# Fitting a nanobody to an acidic helix and its neighbouring strand

A surface rich in carboxylates is comfortable in water, and a binder must repay the cost of displacing that water. The site examined here combined an acidic helix with an adjacent strand offering backbone groups, a histidine and nonpolar side chains. It belonged to a bacterial target, the protein encoded in hypervariable junctions of pilus gene clusters. No binding was measured; every structure and effect described here was predicted.

Target sequence: MNMMNCNGYAARIDYSDEDGLFVGHIVGIKDVVGFHGASVSELRAVFEEAVTDYLETCAKLGRAPQKPTRAS

Starting nanobody (VHH) sequence: QVQLVESGGALVQPGGSLRLSCAASGFTFDRSADRWYRQAPGKEREWVAGIVGRRGKPSYEDSVEGRFTISRDDARNTVYLQMNSLKPEDTAVYYCTKSEYSYTSYYPESYWGQGTQVTVSS

Folding the sequences together gives this model.
Amino acid sequence: MNMMNCNGYAARIDYSDEDGLFVGHIVGIKDVVGFHGASVSELRAVFEEAVTDYLETCAKLGRAPQKPTRAS
Amino acid sequence: QVQLVESGGALVQPGGSLRLSCAASGFTFDRSADRWYRQAPGKEREWVAGIVGRRGKPSYEDSVEGRFTISRDDARNTVYLQMNSLKPEDTAVYYCTKSEYSYTSYYPESYWGQGTQVTVSS
């Protein structure tokens, strides 16, 4: 459960004991996109939303979304 | 500053239905995660359902999927939990929470209501 993938993006998943939440961060891009979910199923849903929000924000600003630069 | 007030908790018989409401005052989030938790006496608080994002994508804990439905009314700034086919094990204090599900700088705060009691007993 360390990694999730969505629409060409990958996220590293950690668990925060302090917050009682799973915490994800998109990897392989310079922009910082974090997200959190209370369960694995919710985390998948919020990850999809976070990627969608990122892409829409880039489009709104007239900016190309960053592509992951790791091994892929 | 967000204030959350749950309502709709009651005593019902097994097989019954309830609709819980979570009214938020102050503002709404575009990147909102709205969640319901419950805590039964002597047990740890557990997540029940969430509705996330501006598209309102719902998710559920396995034991309530198919029986509970989370929904959100943005015009009323209110989140609902429709609970059908209630069982004695659903007895708990139900809490709603609200936070931003994604962030770029600071981890967002979660806001909690005071809770509403649901009792399922014959």

Numbering ran sequentially along each chain, not by an antibody scheme. At the outset, the binder's CDR2 residues Arg54, Arg55 and Lys57 formed salt bridges along the target helix, at Glu48, Glu49, Asp53 and Glu56. Binder Arg35 linked target His36, on the strand, to Glu42, on the helix, with the framework's Trp47 packed alongside. Each design was made from the parent sequence, meaning the best so far, and its mutations were kept only if it improved on that parent.

## p.Arg31Lys, p.Arg35Tyr and p.Tyr103Asn

Carrying p.Arg31Lys, p.Arg35Tyr and p.Tyr103Asn, the modelled complex appeared less stable than that of the parent sequence. No reliable pose emerged. Binder Arg31 and Tyr103 had only grazed the target, whereas Arg35 in CDR1 had hydrogen-bonded to target His36 and paired with Glu42. Tyrosine cannot supply that charge, a plausible source of the loss.

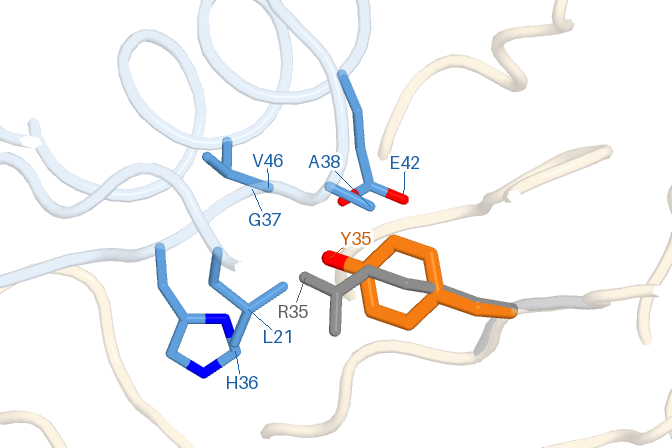
The p.Arg35Tyr mutation is overlaid on the parent pose, with the old side chain gray, the new one orange and target residues, including His36 and Glu42, blue. Throughout, dashed lines are the polar contacts of just the one model drawn; the text counts only contacts that most of the models share.

## p.Glu100Asp

Computationally, the binder carrying p.Glu100Asp bound favorably compared with the parent sequence, and the mutation was kept. This CDR3 residue retained its charge but lost a methylene group. Its backbone hydrogen bond to target His36 gave way to a light touch, while binder Tyr107 gained packing against target Val23. The benefit may have come from a resettling of the loop.

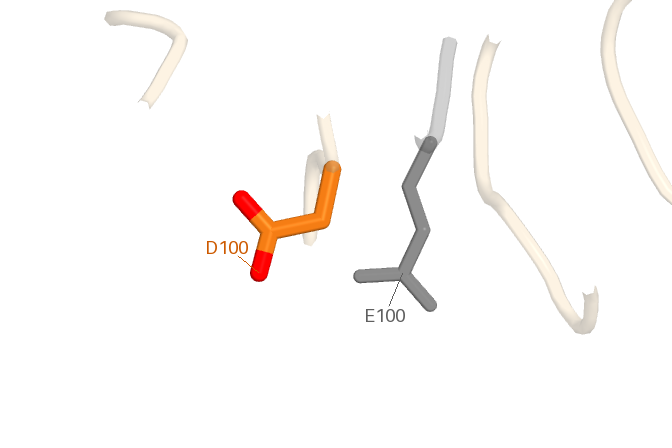
The p.Glu100Asp mutation is shown, with no target residue near enough to draw.

## p.Gly53His, p.Thr104Trp and p.Pro108Ser

The binder bearing p.Gly53His, p.Thr104Trp and p.Pro108Ser greatly underperformed the parent sequence in prediction. Its placement was uncertain. Binder Pro108 had rested against target Leu21 and His36, and Gly53 and Thr104 had brushed target Glu49 and Val32, respectively. Either the added bulk or the loss of proline's rigid ring could have disturbed the fit.

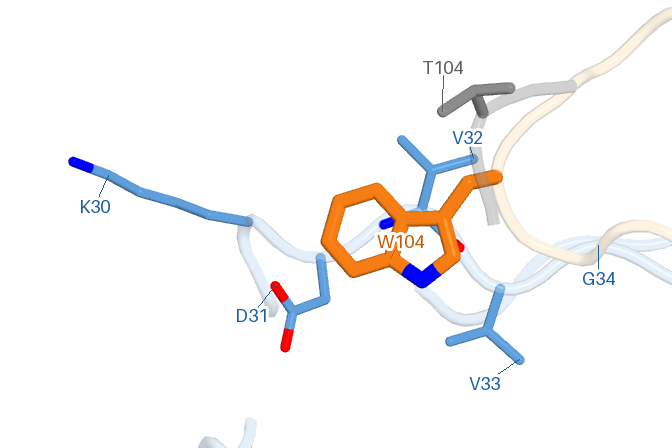
The p.Thr104Trp mutation is overlaid on the parent pose near target Asp31, Val32 and Val33.

## p.Arg35Val, p.Asp100Ser and p.Tyr103Phe

With p.Arg35Val, p.Asp100Ser and p.Tyr103Phe, the predicted complex appeared far less stable than the parent's. Its geometry was unresolved. Valine could not reproduce the bonds from Arg35 to target His36 and Glu42, and phenylalanine lacked the hydroxyl through which Tyr103 probably bonded to target Asp53. Binder Asp100 had made little contact.

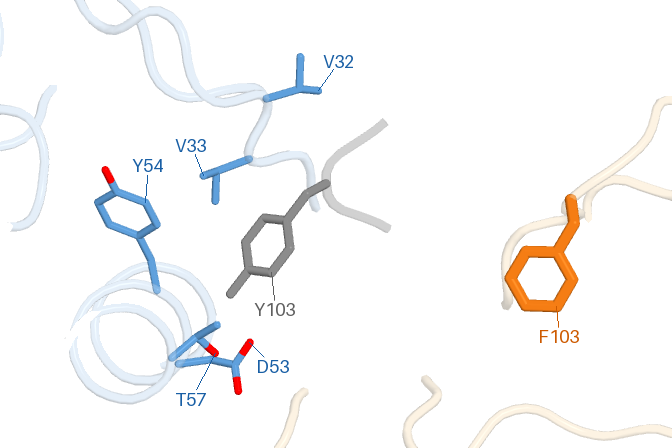
The p.Tyr103Phe mutation is overlaid on the parent pose beside target Val33, Asp53 and Tyr54.

## p.Gly50Arg, p.Thr104Leu and p.Pro108Leu

Computationally, the binder carrying p.Gly50Arg, p.Thr104Leu and p.Pro108Leu bound very unfavorably compared with the parent sequence. It could not be placed with confidence. Binder Gly50 had lain close to target Glu42, where arginine would suit the charge but might lack room. The leucines may also have reshaped CDR3 near target Val32, Leu21 and His36.

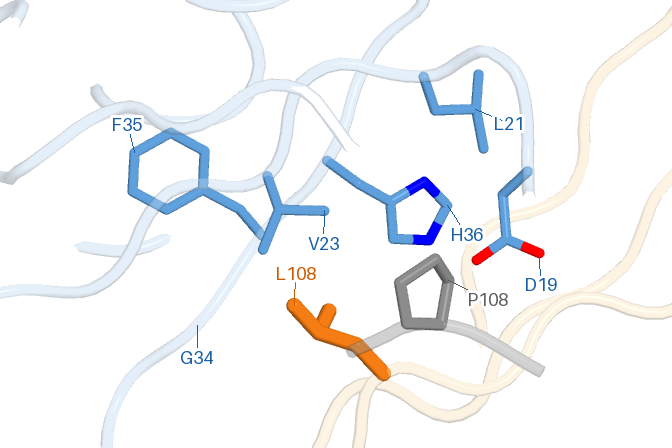
The p.Pro108Leu mutation is shown with target Asp19, Leu21 and His36.

## p.Val52Gln, p.Arg55Pro and p.Pro108Ala

The binder bearing p.Val52Gln, p.Arg55Pro and p.Pro108Ala was predicted to fall far short of the parent sequence. No dependable arrangement was found. Binder Val52 had packed against target Val46, Arg55 had paired with target Glu49 and Glu56, and Pro108 had covered target Leu21 and His36. Nonpolar fit and charge pairing probably suffered together.

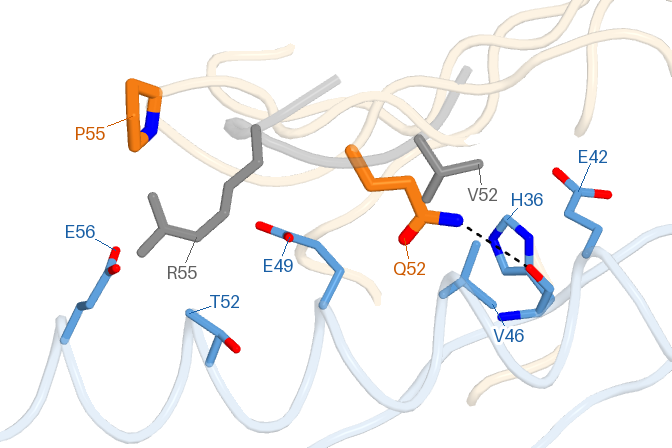
The p.Val52Gln and p.Arg55Pro mutations are shown with target Val46, Glu49 and Glu56.

## p.Ser102His, p.Tyr103Phe and p.Thr104Ile

Carrying p.Ser102His, p.Tyr103Phe and p.Thr104Ile, the modelled complex appeared much less stable than the parent's. The pose remained doubtful. Two small polar CDR3 residues near target Gly34 and Val32 had grown bulkier, while Tyr103, a hydrogen-bond partner of target Asp53, had lost its hydroxyl. These effects could not be separated.

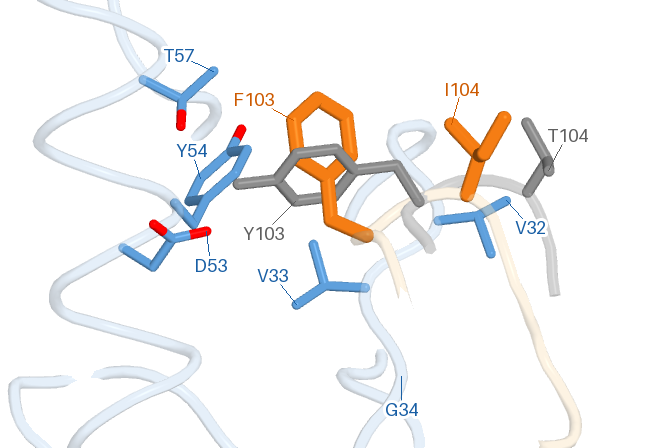
The p.Tyr103Phe and p.Thr104Ile mutations are shown with target Val32, Val33 and Asp53.

## p.Ala33Leu, p.Lys57Arg and p.Ser102Asn

Computationally, the binder carrying p.Ala33Leu, p.Lys57Arg and p.Ser102Asn bound more favorably than the parent sequence, which it replaced. In CDR1, Leu33 packed against target His36 and Val46, apparently filling space that alanine had left between strand and helix. Binder Lys57 had leaned on target Ala45 and paired with Glu48; arginine instead leaned on Glu48 and paired with Glu49. Binder Asn102, like serine, only skimmed target Gly34.

Elsewhere, Arg35 gained packing with target Ala38 but lost its bond to the His36 backbone, and binder Arg54 and Tyr106 lost contacts with target Glu49 and His25. The new packing plausibly outweighed these losses, although no mutation was tested alone.

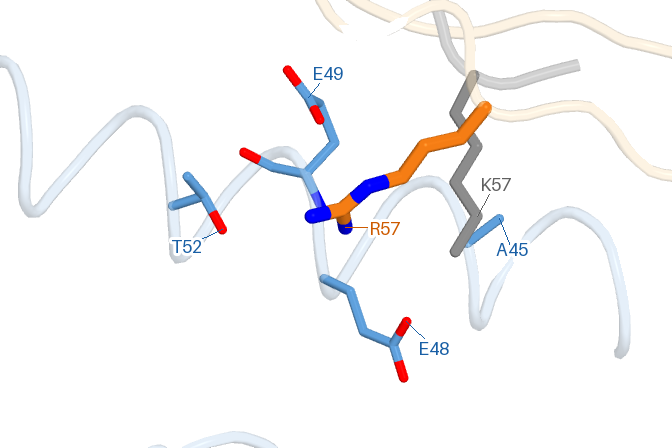
The p.Lys57Arg mutation is shown with target Ala45, Glu48, Glu49 and Thr52.

## p.Arg31His, p.Arg55Asn and p.Ser99Thr

The binder bearing p.Arg31His, p.Arg55Asn and p.Ser99Thr underperformed the parent sequence by a wide predicted margin. It lacked a trustworthy pose. Binder Arg31 and Ser99 had made only marginal contacts, so the likeliest cost lay at position 55, where a short, neutral asparagine could not form salt bridges to target Glu49 and Glu56.

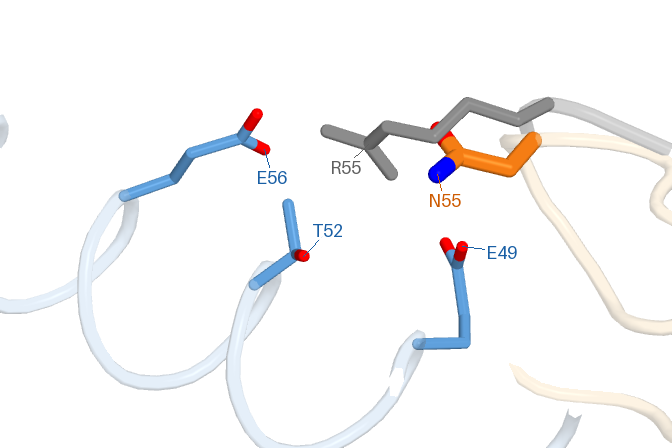
The p.Arg55Asn mutation is overlaid on the parent pose beside target Glu49, Thr52 and Glu56.

## p.Arg55Thr, p.Ser99Gln and p.Tyr101His

With p.Arg55Thr, p.Ser99Gln and p.Tyr101His, the computed complex appeared far less stable than the parent's. New contacts could not be assigned. The charge of binder Arg55 was again removed, probably at a cost. Glutamine also added length near target His36, and histidine replaced a tyrosine that had lain against target Val46, Glu49 and Ala50.

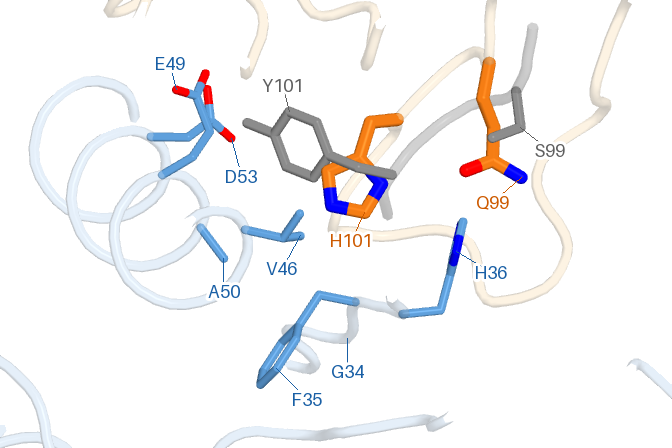
The p.Tyr101His and p.Ser99Gln mutations are shown with target His36, Val46, Glu49 and Ala50.

## p.Arg35His, p.Arg54Lys and p.Arg55Tyr

Computationally, the binder carrying p.Arg35His, p.Arg54Lys and p.Arg55Tyr bound much less favorably than the parent sequence. Its orientation was uncertain. Lysine at binder position 54 preserved a positive charge that had sat near target Lys60, while the other mutations removed the cations paired with target Glu42, Glu49 and Glu56. Attraction was presumably lost with no relief of repulsion.

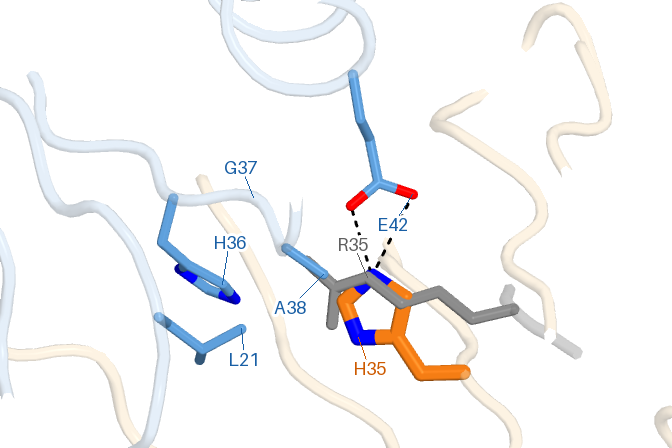
The p.Arg35His mutation is shown with target His36, Ala38 and Glu42.

## p.Pro58Thr, p.Tyr101Ser and p.Tyr107Pro

The binder bearing p.Pro58Thr, p.Tyr101Ser and p.Tyr107Pro outperformed the parent sequence in prediction and became the new parent. Ser101 gave up tyrosine's packing on the helix and only brushed the target strand and Val46. Pro107 did not hold the former contact with target Asp19, and binder position 58 made no lasting contact before or after.

However, binder Arg54 and Arg55 gained backbone hydrogen bonds to target Glu49, and Arg57 settled against target Ala45. The mutated residues' own contacts did not explain the gain; removing one proline and adding another may have altered how the loops sat.

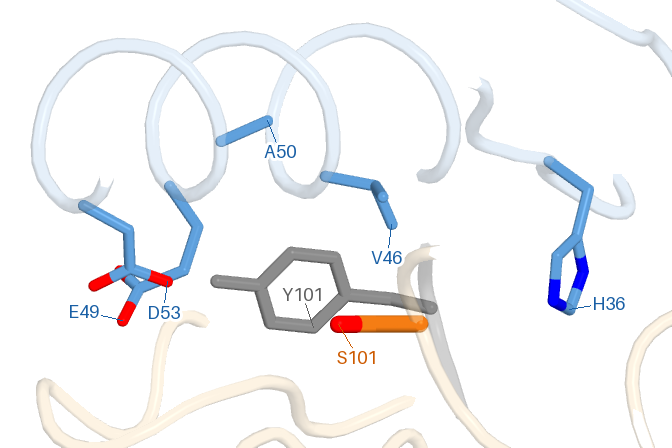
The p.Tyr101Ser mutation is shown with target His36, Val46, Glu49 and Ala50.

## p.Arg31Pro, p.Arg35Lys and p.Arg55Gly

Carrying p.Arg31Pro, p.Arg35Lys and p.Arg55Gly, the modelled complex appeared far less stable than the parent's. No convincing pose resulted. By now Arg31 had paired with target Asp53, and Arg55 with target Glu49, Asp53 and Glu56, salt bridges impossible for proline and glycine. Lysine kept the charge at binder position 35 but may have matched target His36 and Glu42 less well than arginine's broad guanidinium group.

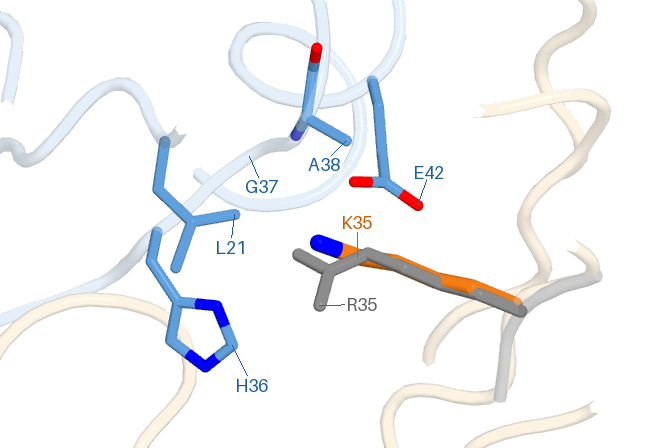
The p.Arg35Lys mutation is overlaid on the parent pose near target His36, Ala38 and Glu42.

## p.Arg55Tyr, p.Ser101Ala and p.Thr104Met

Computationally, the binder carrying p.Arg55Tyr, p.Ser101Ala and p.Thr104Met bound very unfavorably compared with the parent sequence. Tyr55 still packed against target Thr52 and made a hydrogen bond to Glu56, but the salt bridges and the backbone bond to Glu49 were gone. Binder Ala101 remained in slight contact, and Met104 reached target Val32. These neutral contacts seemed a poor substitute for a cation among clustered carboxylates.

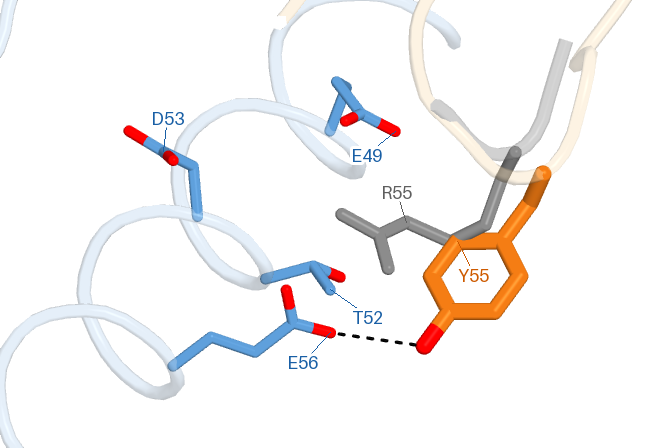
The p.Arg55Tyr mutation is shown with target Glu49, Thr52, Asp53 and Glu56.

## p.Ser101Tyr

The binder bearing p.Ser101Tyr was predicted to perform like the parent sequence, so serine stayed. The restored tyrosine packed against target Val46 and Ala50 and hydrogen-bonded to Asp53, while binder Arg31 lost its salt bridge to that aspartate. Gain and loss may have cancelled. This reversion also suggested that serine alone had not driven the earlier improvement.

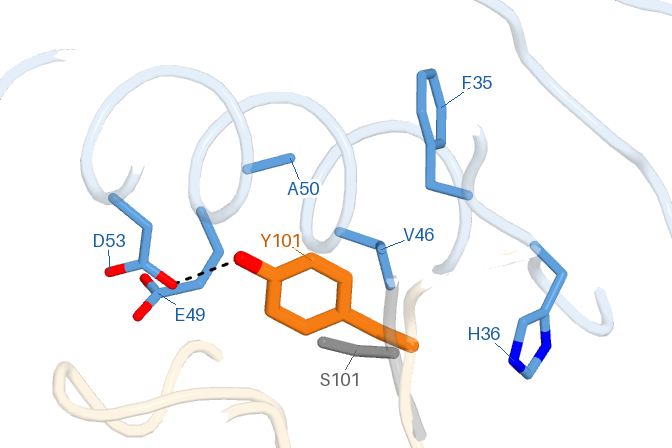
The p.Ser101Tyr mutation is shown with target Val46, Ala50 and Asp53.

## p.Gly56Arg, p.Ser105Gly and p.Ser110Ile

With p.Gly56Arg, p.Ser105Gly and p.Ser110Ile, the predicted complex appeared more stable than the parent's, and all three were carried forward. None of these positions had engaged the target steadily, and afterwards only Ile110 grazed it, at Leu21. Binder Leu33 gained packing against target His36, while Tyr103 traded contact with that histidine for target His25. Direct contacts explained little; added positive charge or a freer CDR3 backbone might have helped.

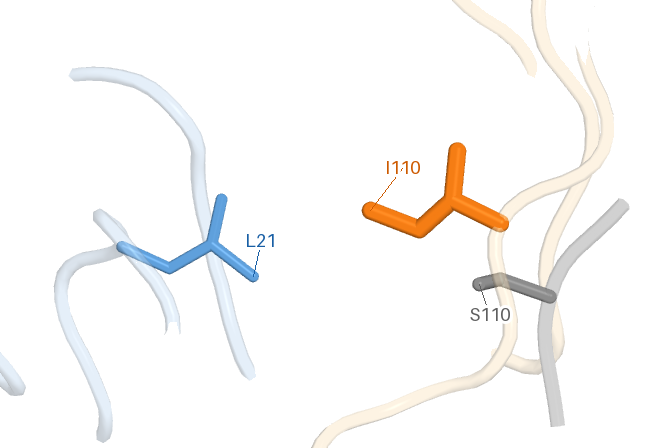
The p.Ser110Ile mutation is shown with target Leu21.

## p.Thr58Pro, p.Asn102Tyr and p.Pro108Phe

Computationally, the binder carrying p.Thr58Pro, p.Asn102Tyr and p.Pro108Phe bound unfavorably compared with the parent sequence. Tyr102 gained packing with target Val32, Ala50 and Asp53, and a hydrogen bond to the last. Phe108 kept target His36 but lost Asp19 and Leu21, and Pro58 lost a faint contact with target Ala45.

Binder Arg35, Arg54 and Ser99 gained polar interactions, whereas Arg31 and Leu33 lost packing and Arg55 lost its backbone bond to target Glu49. The new contacts apparently failed to repay the disturbance of existing ones.

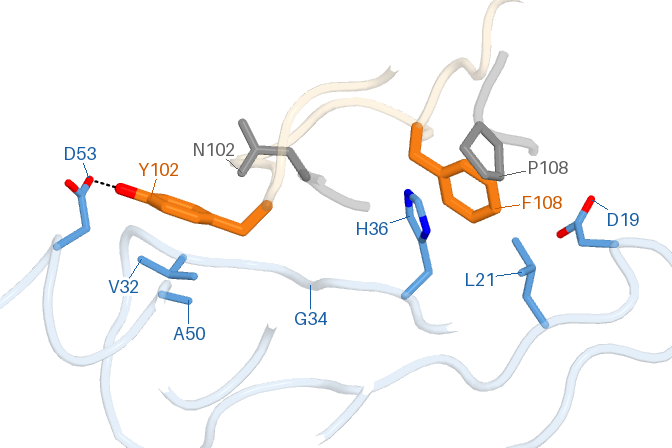
The p.Asn102Tyr and p.Pro108Phe mutations are shown with target Leu21, Val32, His36 and Asp53.

## p.Tyr103Phe

The binder bearing p.Tyr103Phe performed like the parent sequence in prediction, and tyrosine stayed. Both rings packed against target Val23, His25, Gly34 and Phe35, and both residues made a main-chain hydrogen bond with Gly34. Binder Phe103 and Ser99 added contacts with target His36, while Pro107 lost its packing against target Asp19. The hydroxyl seemed dispensable here, though it may have mattered in earlier parents, where this residue bonded to target Asp53.

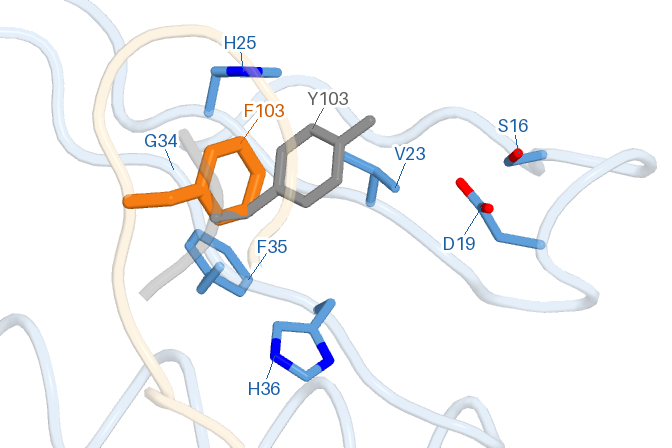
The p.Tyr103Phe mutation is shown with target Val23, His25, Gly34 and Phe35.

## p.Gly50His, p.Ser101Leu and p.Tyr103Ser

Carrying p.Gly50His, p.Ser101Leu and p.Tyr103Ser, the modelled complex appeared far less stable than the parent's. Its structure could not be predicted reliably. Serine removed the ring lying across the target strands, and histidine may have crowded target Glu42. Size alone at binder position 101 was a weaker explanation, since tyrosine had fitted there.

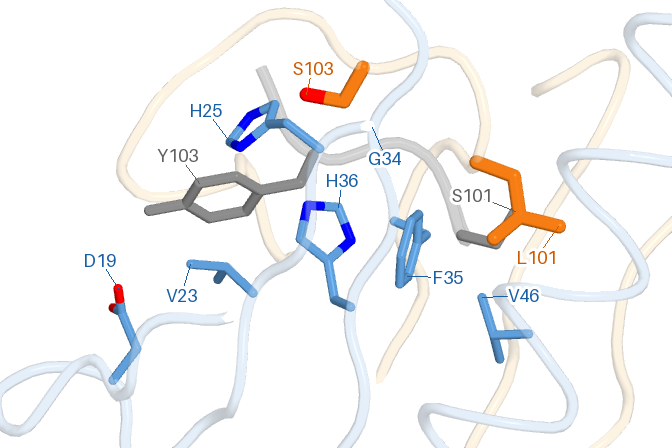
The p.Tyr103Ser and p.Ser101Leu mutations are shown with target Val23, His25, Phe35 and Val46.

## The resulting sequence

The best design combined p.Ala33Leu, p.Gly56Arg, p.Lys57Arg, p.Pro58Thr, p.Glu100Asp, p.Tyr101Ser, p.Ser102Asn, p.Ser105Gly, p.Tyr107Pro and p.Ser110Ile. It was predicted to bind far more favorably than the starting nanobody, and its interface was modelled with confidence.

Final sequence: QVQLVESGGALVQPGGSLRLSCAASGFTFDRSLDRWYRQAPGKEREWVAGIVGRRRRTSYEDSVEGRFTISRDDARNTVYLQMNSLKPEDTAVYYCTKSDSNYTGYPPEIYWGQGTQVTVSS

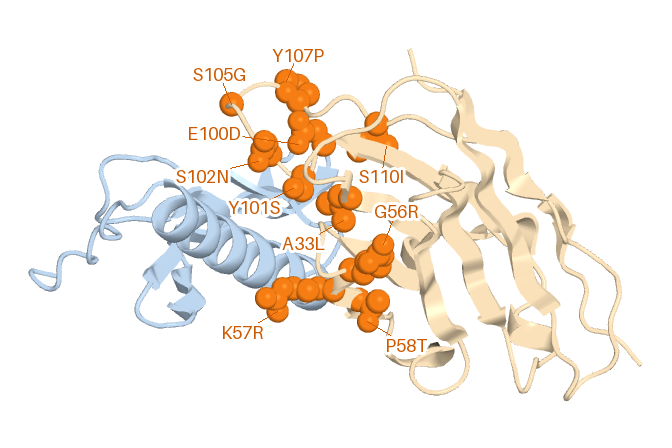
The whole final complex is shown with the target pale blue, the binder pale orange and side chains that differ from the start as orange spheres.

## What the target asked of a binder

The predictions favored long, positively charged side chains along the acidic helix: binder Arg55 among target Glu49, Asp53 and Glu56, Arg57 beside target Glu48 and Glu49, Arg31 at target Asp53, and Arg35 between target His36 and Glu42. Nonpolar packing supported them, with binder Trp47 against target Ala38, Ser39 and Glu42, and binder Leu33 and Val52 against target Val46.

On the strand side, they favored an aromatic ring at binder position 103, with or without a hydroxyl, and Pro108 over target Leu21 and His36. Aspartate was preferred to glutamate at binder position 100, the only gain traced to a single mutation, and in the final model its backbone bonded to target His36. Binder position 101 accepted serine or tyrosine.

The predictions argued against replacing binder Arg35, Arg55 or Pro108, and against enlarging Gly50 or Thr104, although each warning rested on designs with several mutations. Overall, they favored adjusting loop shape and adding modest packing while leaving those two arginines paired with the target's acids.